# Substitutions in an antibody Fv against HigA

The target is killer suppression protein HigA.

Target sequence: MLVKYENKKIEDICFDKRKMVQKLGQRQSKKLTQRLNEIKASDNLAILSMLPAPRCHQLKGKRDNQFAVDLVHPFRLIFEPYHDPMPLKSDGGFDLSKITTILIIEVVDYHD

Starting Fv, numbered sequentially along each chain: VH: QVQLQESGPGLVKPSQTLSLTCSFSGFSISSRIYFSGWIRQPSGKGLEWLAYINGNGGTFYNPSLKSRLTISKDTSKNQVSLKITSVTAADTAVYFCARDKRLRVDYWGQGTLVTVSS VL: DIQMTQSTSSLSASVGDRVTITCRASQRGNNHLAWYQQKPGKAVKLLIYYVDVLQSGVPSRFSGSGSGTDYTLTISSLQQEDFATYFCQQDKGDSATFGQGTKLEIK

The two are predicted to dock like this:
């Protein structure tokens, strides 16, 4: 999939290995790099969602247009479909097989 | 150019239903990335979010007010409406319509004053 | 819910001053902290999101910072147009809470 970044802060973290390691540490940085490579290698969001290790899932509430993949627990990478118009099913849910561009939003410390 | 314009009654009697409408231009309320909704400010007090609706009709309500709130949209008019039932003096406020994108309000209306008075 | 407290309700300053406005969360939140400017007769304006990211079109004299539960908005050299009320906001996706506001007045 094509990968875009919401702002300069998250773009720098994802592209600059020194900034990535400084912000996240070595283990999270290796995992983030792996997740970004899996995203780039997946033709669409349906393919990414079939991979077991990332545990890709849609968020809830006012974030229900966003998805998460796991980094090293408890961290997650948050992203959203980046299309105009948005590929939707008739029920208003995302048509994952037609989502080919995503926007990286943040790396977050997910806390139960 | 994104613009948000509130329309409301100005004065509402206690126990009645308050109805508000927001007209949006410069973007579509059917867009899946935007949440369109309402925030209010009682006189001399802080801001309180009320409700949001997304492009596919998903609704989100402030739990403290949920039983009295109904948010709806009219996609053909690019409008979002809010109803608040059983109003009291505590519902007197300036009401803002709002566009939320990624958990922040990037556009606000100018606000409309609604007074609840007998 | 995370409650946001702005302990200073009013602050007086002169043009050219460096001003800091503080906001405290009742518990450690996430990255979703924003700052807004409210002027009489005008729509509320987003200044800063994700604690420290400047919104497009906002002058660079505005900056944000914070760690743990303590957050600040800084205006490095106050301008005449900066006299306004400033609010912080925390949002968890299922709730949003605002500070009470800090009114910045001309001295």
């Amino acid at each position: 999939m094509l990968v875009k970044y919401e702002n300069k802060k998250i773009e720098d973290i994802c592209f600059d290995k020194r900034k990535m390691v400084q912000k996240l540490g070595q283990r999270q940085s290796k995992k983030l790099t792996q997740r970004l490579n899996e995203i780039k290698a997946s033709d669409n969001l349906a393919i990414l969602s079939m991979l077991p290790a990332p545990r890709c899932h849609q968020l809830k509430g006012k974030r229900d247009n966003q998805f998460a993949v796991d980094l090293v627990h408890p961290f997650r990478l948050i992203f959203e479909p980046y299309h105009d118009p948005m590929p939707l099913k008739s029920d208003g849910g995302f048509d994952l097989s037609k989502i080919t561009t995503i926007l990286i939003i943040e790396v977050v410390d997910y806390h139960d | 150019q994104v613009q948000l314009q509130e329309s409301g009654p100005g004065l509402v009697k206690p126990s009645q239903t308050l109805s508000l409408t927001c007209s949006f231009s410069g973007f579509s309320i059917s867009s899946r990335i935007y949440f369109s909704g309402w925030i209010r400010q009682p006189s001399g007090k802080g801001l309180e979010w009320l409700a949001y609706i997304n492009g596919n009709g998903g609704t989100f309500y402030n739990p403290s007010l949920k039983s009295r709130l109904t948010i709806s949209k009219d996609t053909s008019k690019n409008q979002v409406s809010l109803k608040i039932t059983s109003v009291t003096a505590a519902d007197t406020a300036v009401y803002f319509c709002a566009r939320d994108k990624r958990l922040r309000v990037d556009y606000w209306g100018q606000g409309t004053l609604v007074t609840v008075s007998s | 819910d995370i409650q946001m407290t702005q302990s200073t309700s009013s602050l007086s300053a002169s043009v050219g001053d460096r001003v800091t406005i503080t906001c405290r969360a009742s518990q450690r939140g996430n990255n979703h902290l924003a700052w807004y400017q409210q002027k009489p007769g005008k729509a509320v304006k987003l200044l800063i999101y994700y604690v420290d990211v400047l919104q497009s079109g906002v002058p660079s004299r505005f900056s944000g910072s914070g760690s743990g539960t303590d957050y600040t908005l800084t205006i490095s050299s106050l301008q005449q147009e900066d006299f306004a009320t400033y609010f912080c906001q925390q949002d968890k996706g299922d709730s949003a809470t605002f500070g009470q506001g800090t009114k910045l007045e001309i001295k």

All structures and binding outcomes here are computed rather than measured.

## Trial 1: VH I33S and VL A96E

Q: VH Ile33 (CDR-H1) grazes HigA Asn65, Glu80 and Met86; VL Ala96 (CDR-L3) makes no lasting contact. Are these substitutions favourable?

A: They are predicted to be neutral, so the starting design stays. Glu96 gains a salt bridge to HigA Lys62, perhaps offset by losses elsewhere, while Ser33 grazes only Asn65.

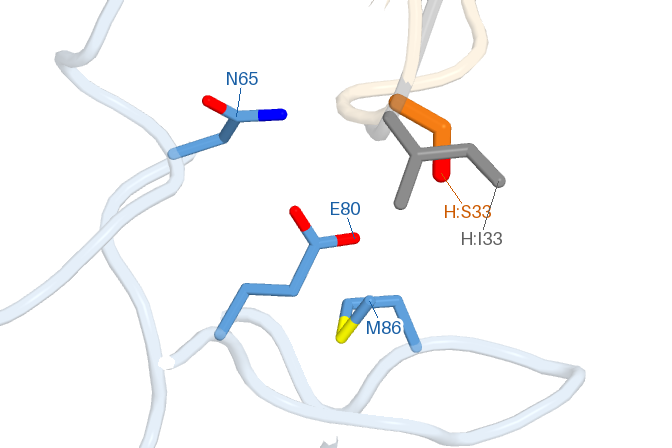
VH I33S (old side chain gray, new orange) with HigA Asn65, Glu80 and Met86 (blue). Here and below, any dashes link polar atoms that lie close in one sampled model; the text goes by what most predictions agree on, which may be fewer bonds.

## Trial 2: VH R32L, I33E, D100G and VL Y50K

Q: VH Arg32 (CDR-H1) and Asp100 (CDR-H3) form salt bridges with HigA Asp64 and Lys62 respectively; VL Tyr50 (CDR-L2) hydrogen-bonds to HigA Glu6. If these and VH Ile33 change, does binding suffer?

A: Yes, predicted binding suffers greatly. No reliable pose emerges, so contacts cannot explain why.

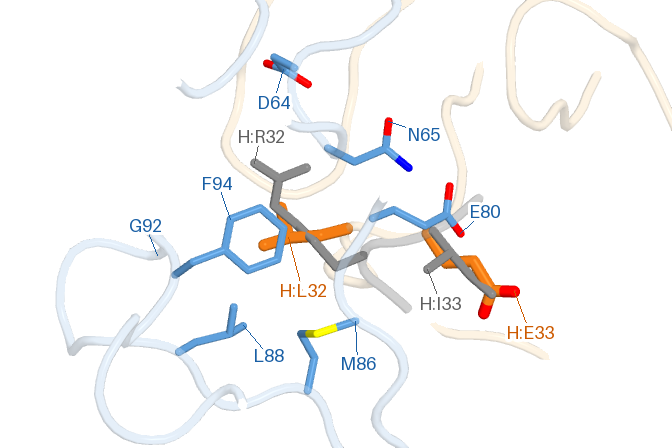
VH R32L and I33E with HigA Asp64, Met86 and Phe94.

## Trial 3: VH F60L, D100W, R102V and L103M

Q: VH Phe60 (CDR-H2) rests against HigA Gly61. In CDR-H3, Asp100 pairs with HigA Lys62, Arg102 bridges HigA Glu6 and Glu80, and Leu103 touches HigA Lys62 and Arg63. Would these substitutions make the binder better?

A: Probably not; it looks far worse. Met103 still touches Arg63, but Leu60 loses contact, and uncharged Trp100 and Val102 forfeit the salt bridges, plausibly the main cost.

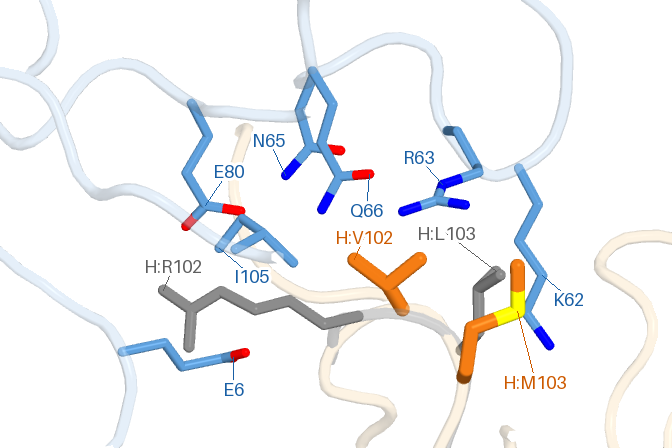
VH R102V and L103M with HigA Glu6, Arg63 and Glu80.

## Trial 4: VH R32K and N54W

Q: VH Arg32 touches HigA Met86 and Phe94 and pairs with Asp64, which also hydrogen-bonds to VH Asn54 (CDR-H2). Is replacing both favourable?

A: No, the prediction is unfavourable. Lys32 and Trp54 both reach HigA Asn65 and Phe94, but Asp64 loses these polar bonds, which packing may not repay.

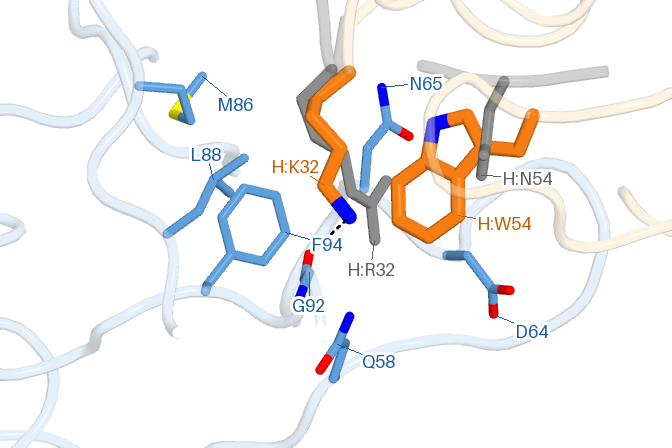
VH R32K and N54W with HigA Asp64, Asn65 and Phe94.

## Trial 5: VH I33R, N54H and VL H32Y, G93E

Q: VL His32 (CDR-L1) hydrogen-bonds to HigA Glu106, and VL Gly93 (CDR-L3) to HigA Lys62, backbone to backbone. If these change alongside VH Ile33 and Asn54, does binding suffer?

A: Yes, modelled binding falls sharply. VL Tyr32 and Glu93 engage HigA Arg63, but apparently cannot replace the lost hydrogen bonds to HigA Glu106, Lys62 and Asp64.

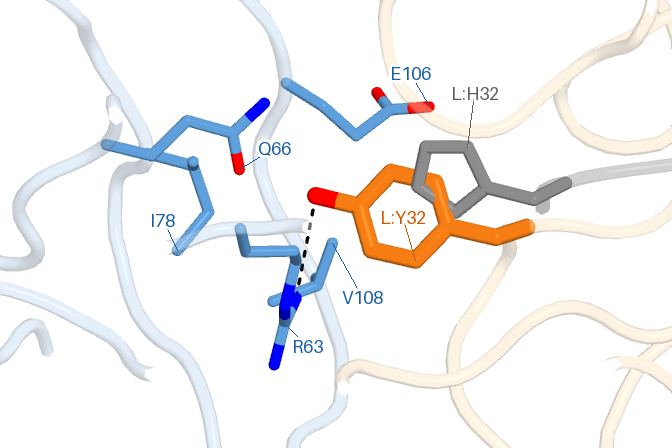
VL H32Y with HigA Arg63, Glu106 and Val108.

## Trial 6: VH F60R and R102H

Q: VH Phe60 covers HigA Gly61, and VH Arg102 bridges HigA Glu6 and Glu80. Would these substitutions improve the binder?

A: Probably not; it looks worse. Arg60 gains a salt bridge to HigA Asp64, but His102 offers the glutamates hydrogen bonds in place of salt bridges. They probably prefer a full positive charge.

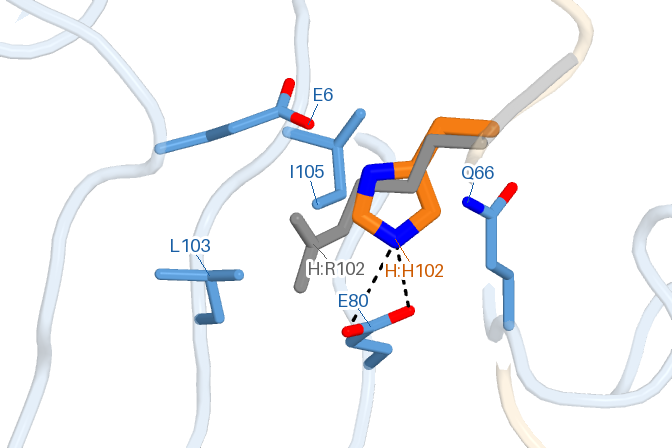
VH R102H with HigA Glu6, Glu80 and Ile105.

## Trial 7: VH Y52K and F60L

Q: In CDR-H2, Tyr52 lies against HigA Lys62 and Phe60 against HigA Gly61. Is replacing both rings favourable?

A: No, it is predicted to be highly unfavourable. Both new side chains touch Lys62, and the positive charge of VH Lys52 likely repels it.

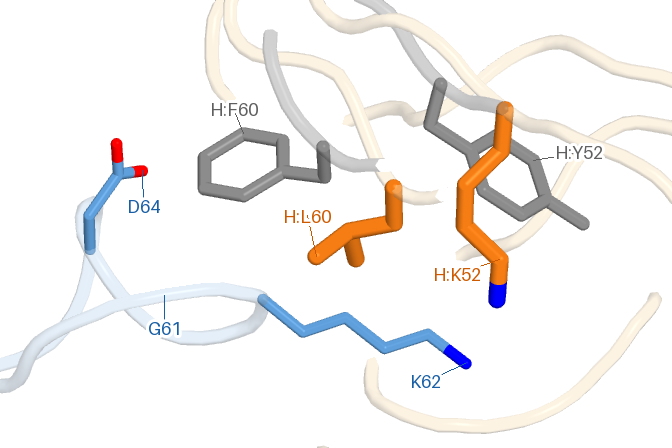
VH Y52K and F60L with HigA Gly61, Lys62 and Asp64.

## Trial 8: VH R32N and R104Y

Q: VH Arg32 pairs with HigA Asp64, and VH Arg104 (CDR-H3) with HigA Glu6. Would binding suffer with these substitutions?

A: Yes, a large drop is predicted. Both salt bridges vanish, and VH Arg102 also leaves Glu6. VH Lys101 takes over there, seemingly without making up the loss.

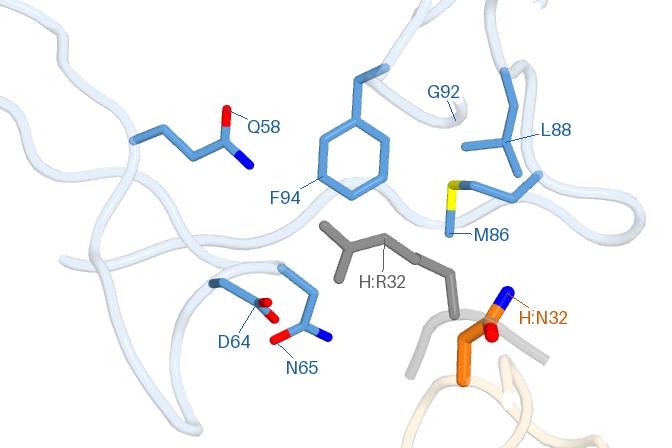
VH R32N with HigA Asp64, Asn65 and Met86.

## Trial 9: VH R32L, G58K, D100E and VL A96E

Q: VH Arg32 and Asp100 pair with HigA Asp64 and Lys62; VH Gly58 (CDR-H2) and VL Ala96 lack stable contacts. Would these substitutions make the binder better?

A: Probably, yes, and this becomes the best design so far. Leu32 keeps contact with HigA Met86, Lys58 takes over the Asp64 salt bridge, and Glu100 and Glu96 both pair with Lys62. Better charge matching may explain the gain, though no substitution is isolated.

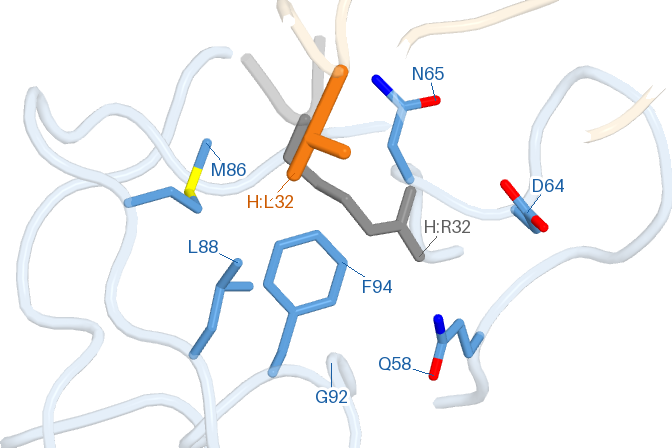
VH R32L with HigA Asp64, Met86 and Phe94.

## Trial 10: VL R28S and Y49W

Q: In the best design so far, VL Arg28 (CDR-L1) bonds to HigA Asp109 and His111, while framework VL Tyr49 brushes HigA Glu6 and Asn7. Are these substitutions favourable?

A: No, they are computed to be unfavourable. Ser28 loses contact. Trp49 presses against Glu6 and Asn7, but its bulk may disturb neighbouring CDR-L2, which loses packing.

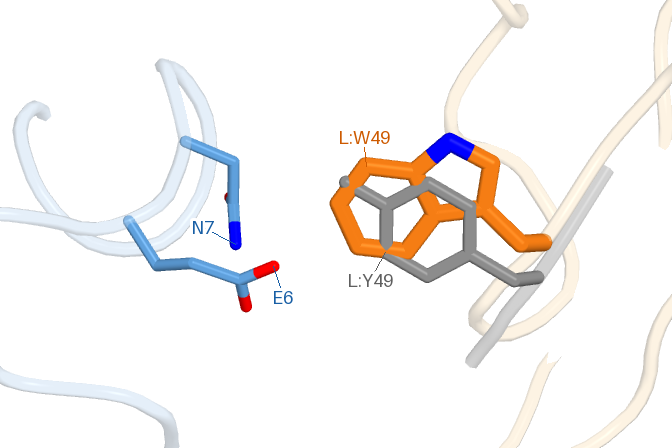
VL Y49W with HigA Glu6 and Asn7.

## Trial 11: VL N30I and Y49N

Q: VL Asn30 (CDR-L1) skims HigA Val108 and Asp109, as VL Tyr49 does HigA Glu6 and Asn7. If both change, does binding suffer?

A: Yes, predicted binding suffers badly. Neither replacement holds a contact, and salt bridges from VH Arg104 to HigA Glu6 and VL Asp91 to HigA Lys62 disappear. The original residues may help position the loops.

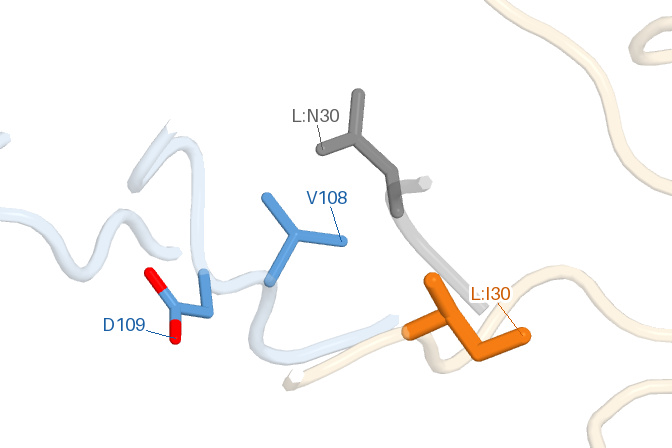
VL N30I with HigA Val108 and Asp109.

## Trial 12: VH K58Y and VL Y49F

Q: VH Lys58 bonds to HigA Asp64 and the Gly61 backbone; VL Tyr49 brushes HigA Glu6 and Asn7. Would these substitutions improve the binder?

A: Probably not; it looks worse. Tyr58 merely grazes Asp64, while Phe49 keeps the same faint contacts. Losing the lysine's bonds or the Tyr49 hydroxyl could be responsible.

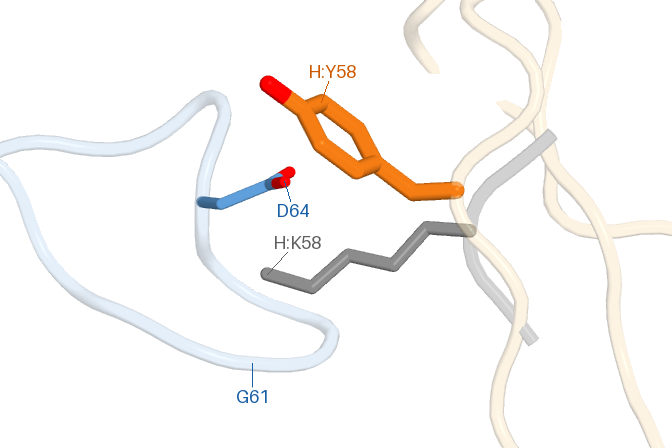
VH K58Y with HigA Gly61 and Asp64.

## Trial 13: VL R28E and N30P

Q: VL Arg28 pairs with HigA Asp109, which VL Asn30 skims. Are these substitutions favourable?

A: The prediction is neutral, and neither is kept. Both positions lose contact, suggesting that this salt bridge is dispensable and that Trp49 is the likelier problem in trial 10.

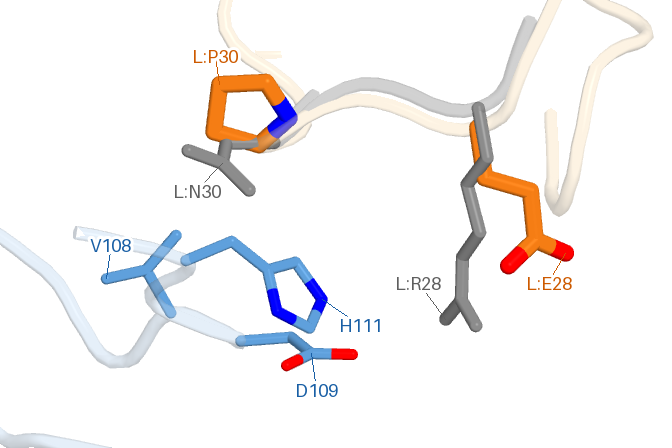
VL R28E and N30P with HigA Val108, Asp109 and His111.

## Trial 14: VH F35L and VL D91S

Q: HigA Lys62 rests against VH Phe35 (CDR-H1) and pairs with VL Asp91 (CDR-L3). If both partners change, does binding suffer?

A: No, predicted binding actually improves, making this the best design so far. Leu35 still touches Lys62, Ser91 only grazes it, and VL Asp94 now hydrogen-bonds to its backbone. With two glutamates serving Lys62, Asp91 may be redundant. Yet VH Lys58 loses its bonds, so contacts explain the gain only partly.

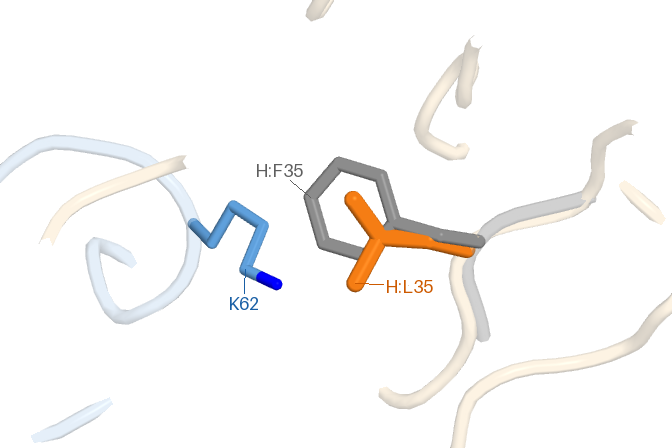
VH F35L with HigA Lys62.

## Trial 15: VH L103F and VL D94G

Q: VH Leu103 lies against HigA Arg63, and VL Asp94 (CDR-L3) holds the HigA Lys62 backbone. Would these substitutions make the binder better?

A: Probably not; it looks worse. Phe103 and Gly94 keep the same partners, but VH Glu100 switches from Lys62 to Arg63, possibly leaving the lysine less well held.

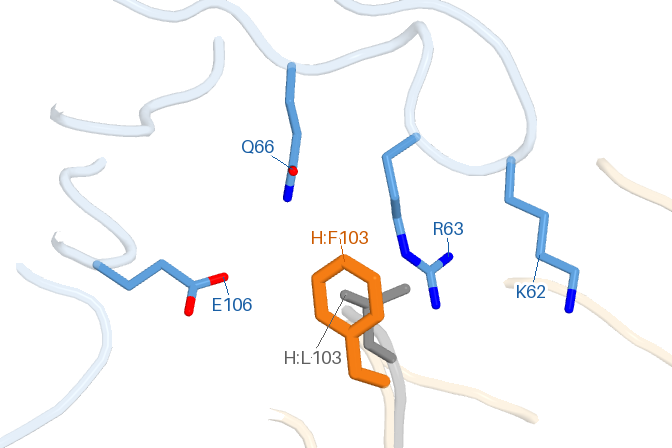
VH L103F with HigA Lys62 and Arg63.

## Trial 16: VL Y49N, Y50K, S91Q and D94W

Q: VL Tyr49 brushes HigA Glu6, VL Tyr50 covers HigA Ile105, and VL Ser91 and Asp94 adjoin HigA Lys62. Is replacing them favourable?

A: No, the prediction is strongly unfavourable. Lys50 pairs with Glu6 and Trp94 covers HigA Gly61 and Lys62, but Asn49 loses contact and VH Leu32 leaves HigA Asn65 and Met86. The Fv may sit less snugly overall.

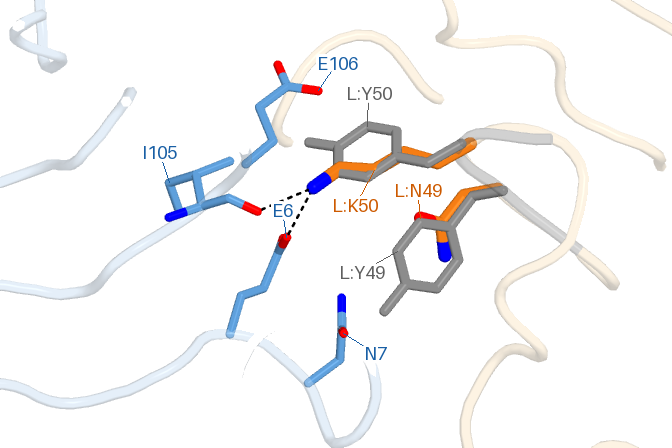
VL Y49N and Y50K with HigA Glu6, Asn7 and Ile105.

## The resulting design

The overall best comes from trial 14 and carries VH R32L, F35L, G58K and D100E with VL D91S and A96E. Its interface is confidently modelled, and its predicted binding is far better than the starting design's.

Final sequence: VH: QVQLQESGPGLVKPSQTLSLTCSFSGFSISSLIYLSGWIRQPSGKGLEWLAYINGNGKTFYNPSLKSRLTISKDTSKNQVSLKITSVTAADTAVYFCAREKRLRVDYWGQGTLVTVSS VL: DIQMTQSTSSLSASVGDRVTITCRASQRGNNHLAWYQQKPGKAVKLLIYYVDVLQSGVPSRFSGSGSGTDYTLTISSLQQEDFATYFCQQSKGDSETFGQGTKLEIK

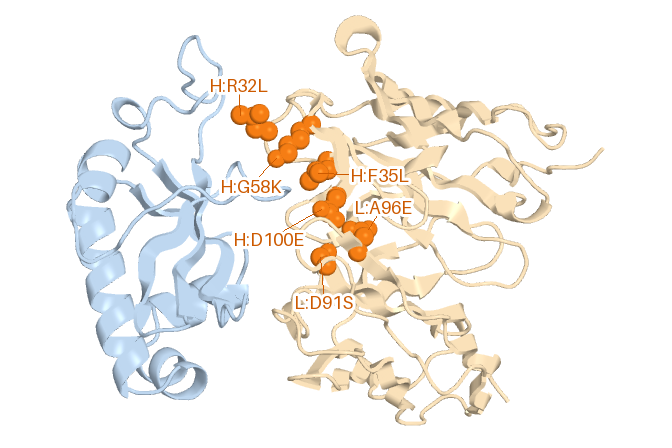
The final complex, with HigA pale blue, the Fv pale orange and substituted side chains as orange spheres.

## What HigA wants from a binder

The predictions favour surrounding HigA Lys62 with acids (VH Glu100, VL Glu96 and Asp94) and hydrophobic side chains (VH Leu35 and Phe60). They also favour VH Arg102 against HigA Glu6 and Glu80, with VH Arg104 sharing Glu6. In support, VH Leu32 meets HigA's hydrophobic Met86, Leu88 and Phe94, VL His32 hydrogen-bonds to HigA Glu106, and VL Asp52 pairs with HigA Lys9.

They disfavour a positive charge at VH 52, losing the charges at VH 100, 102 or 104, and replacing VL Tyr49 or Tyr50. Because substitutions always come in groups, each preference remains an inference.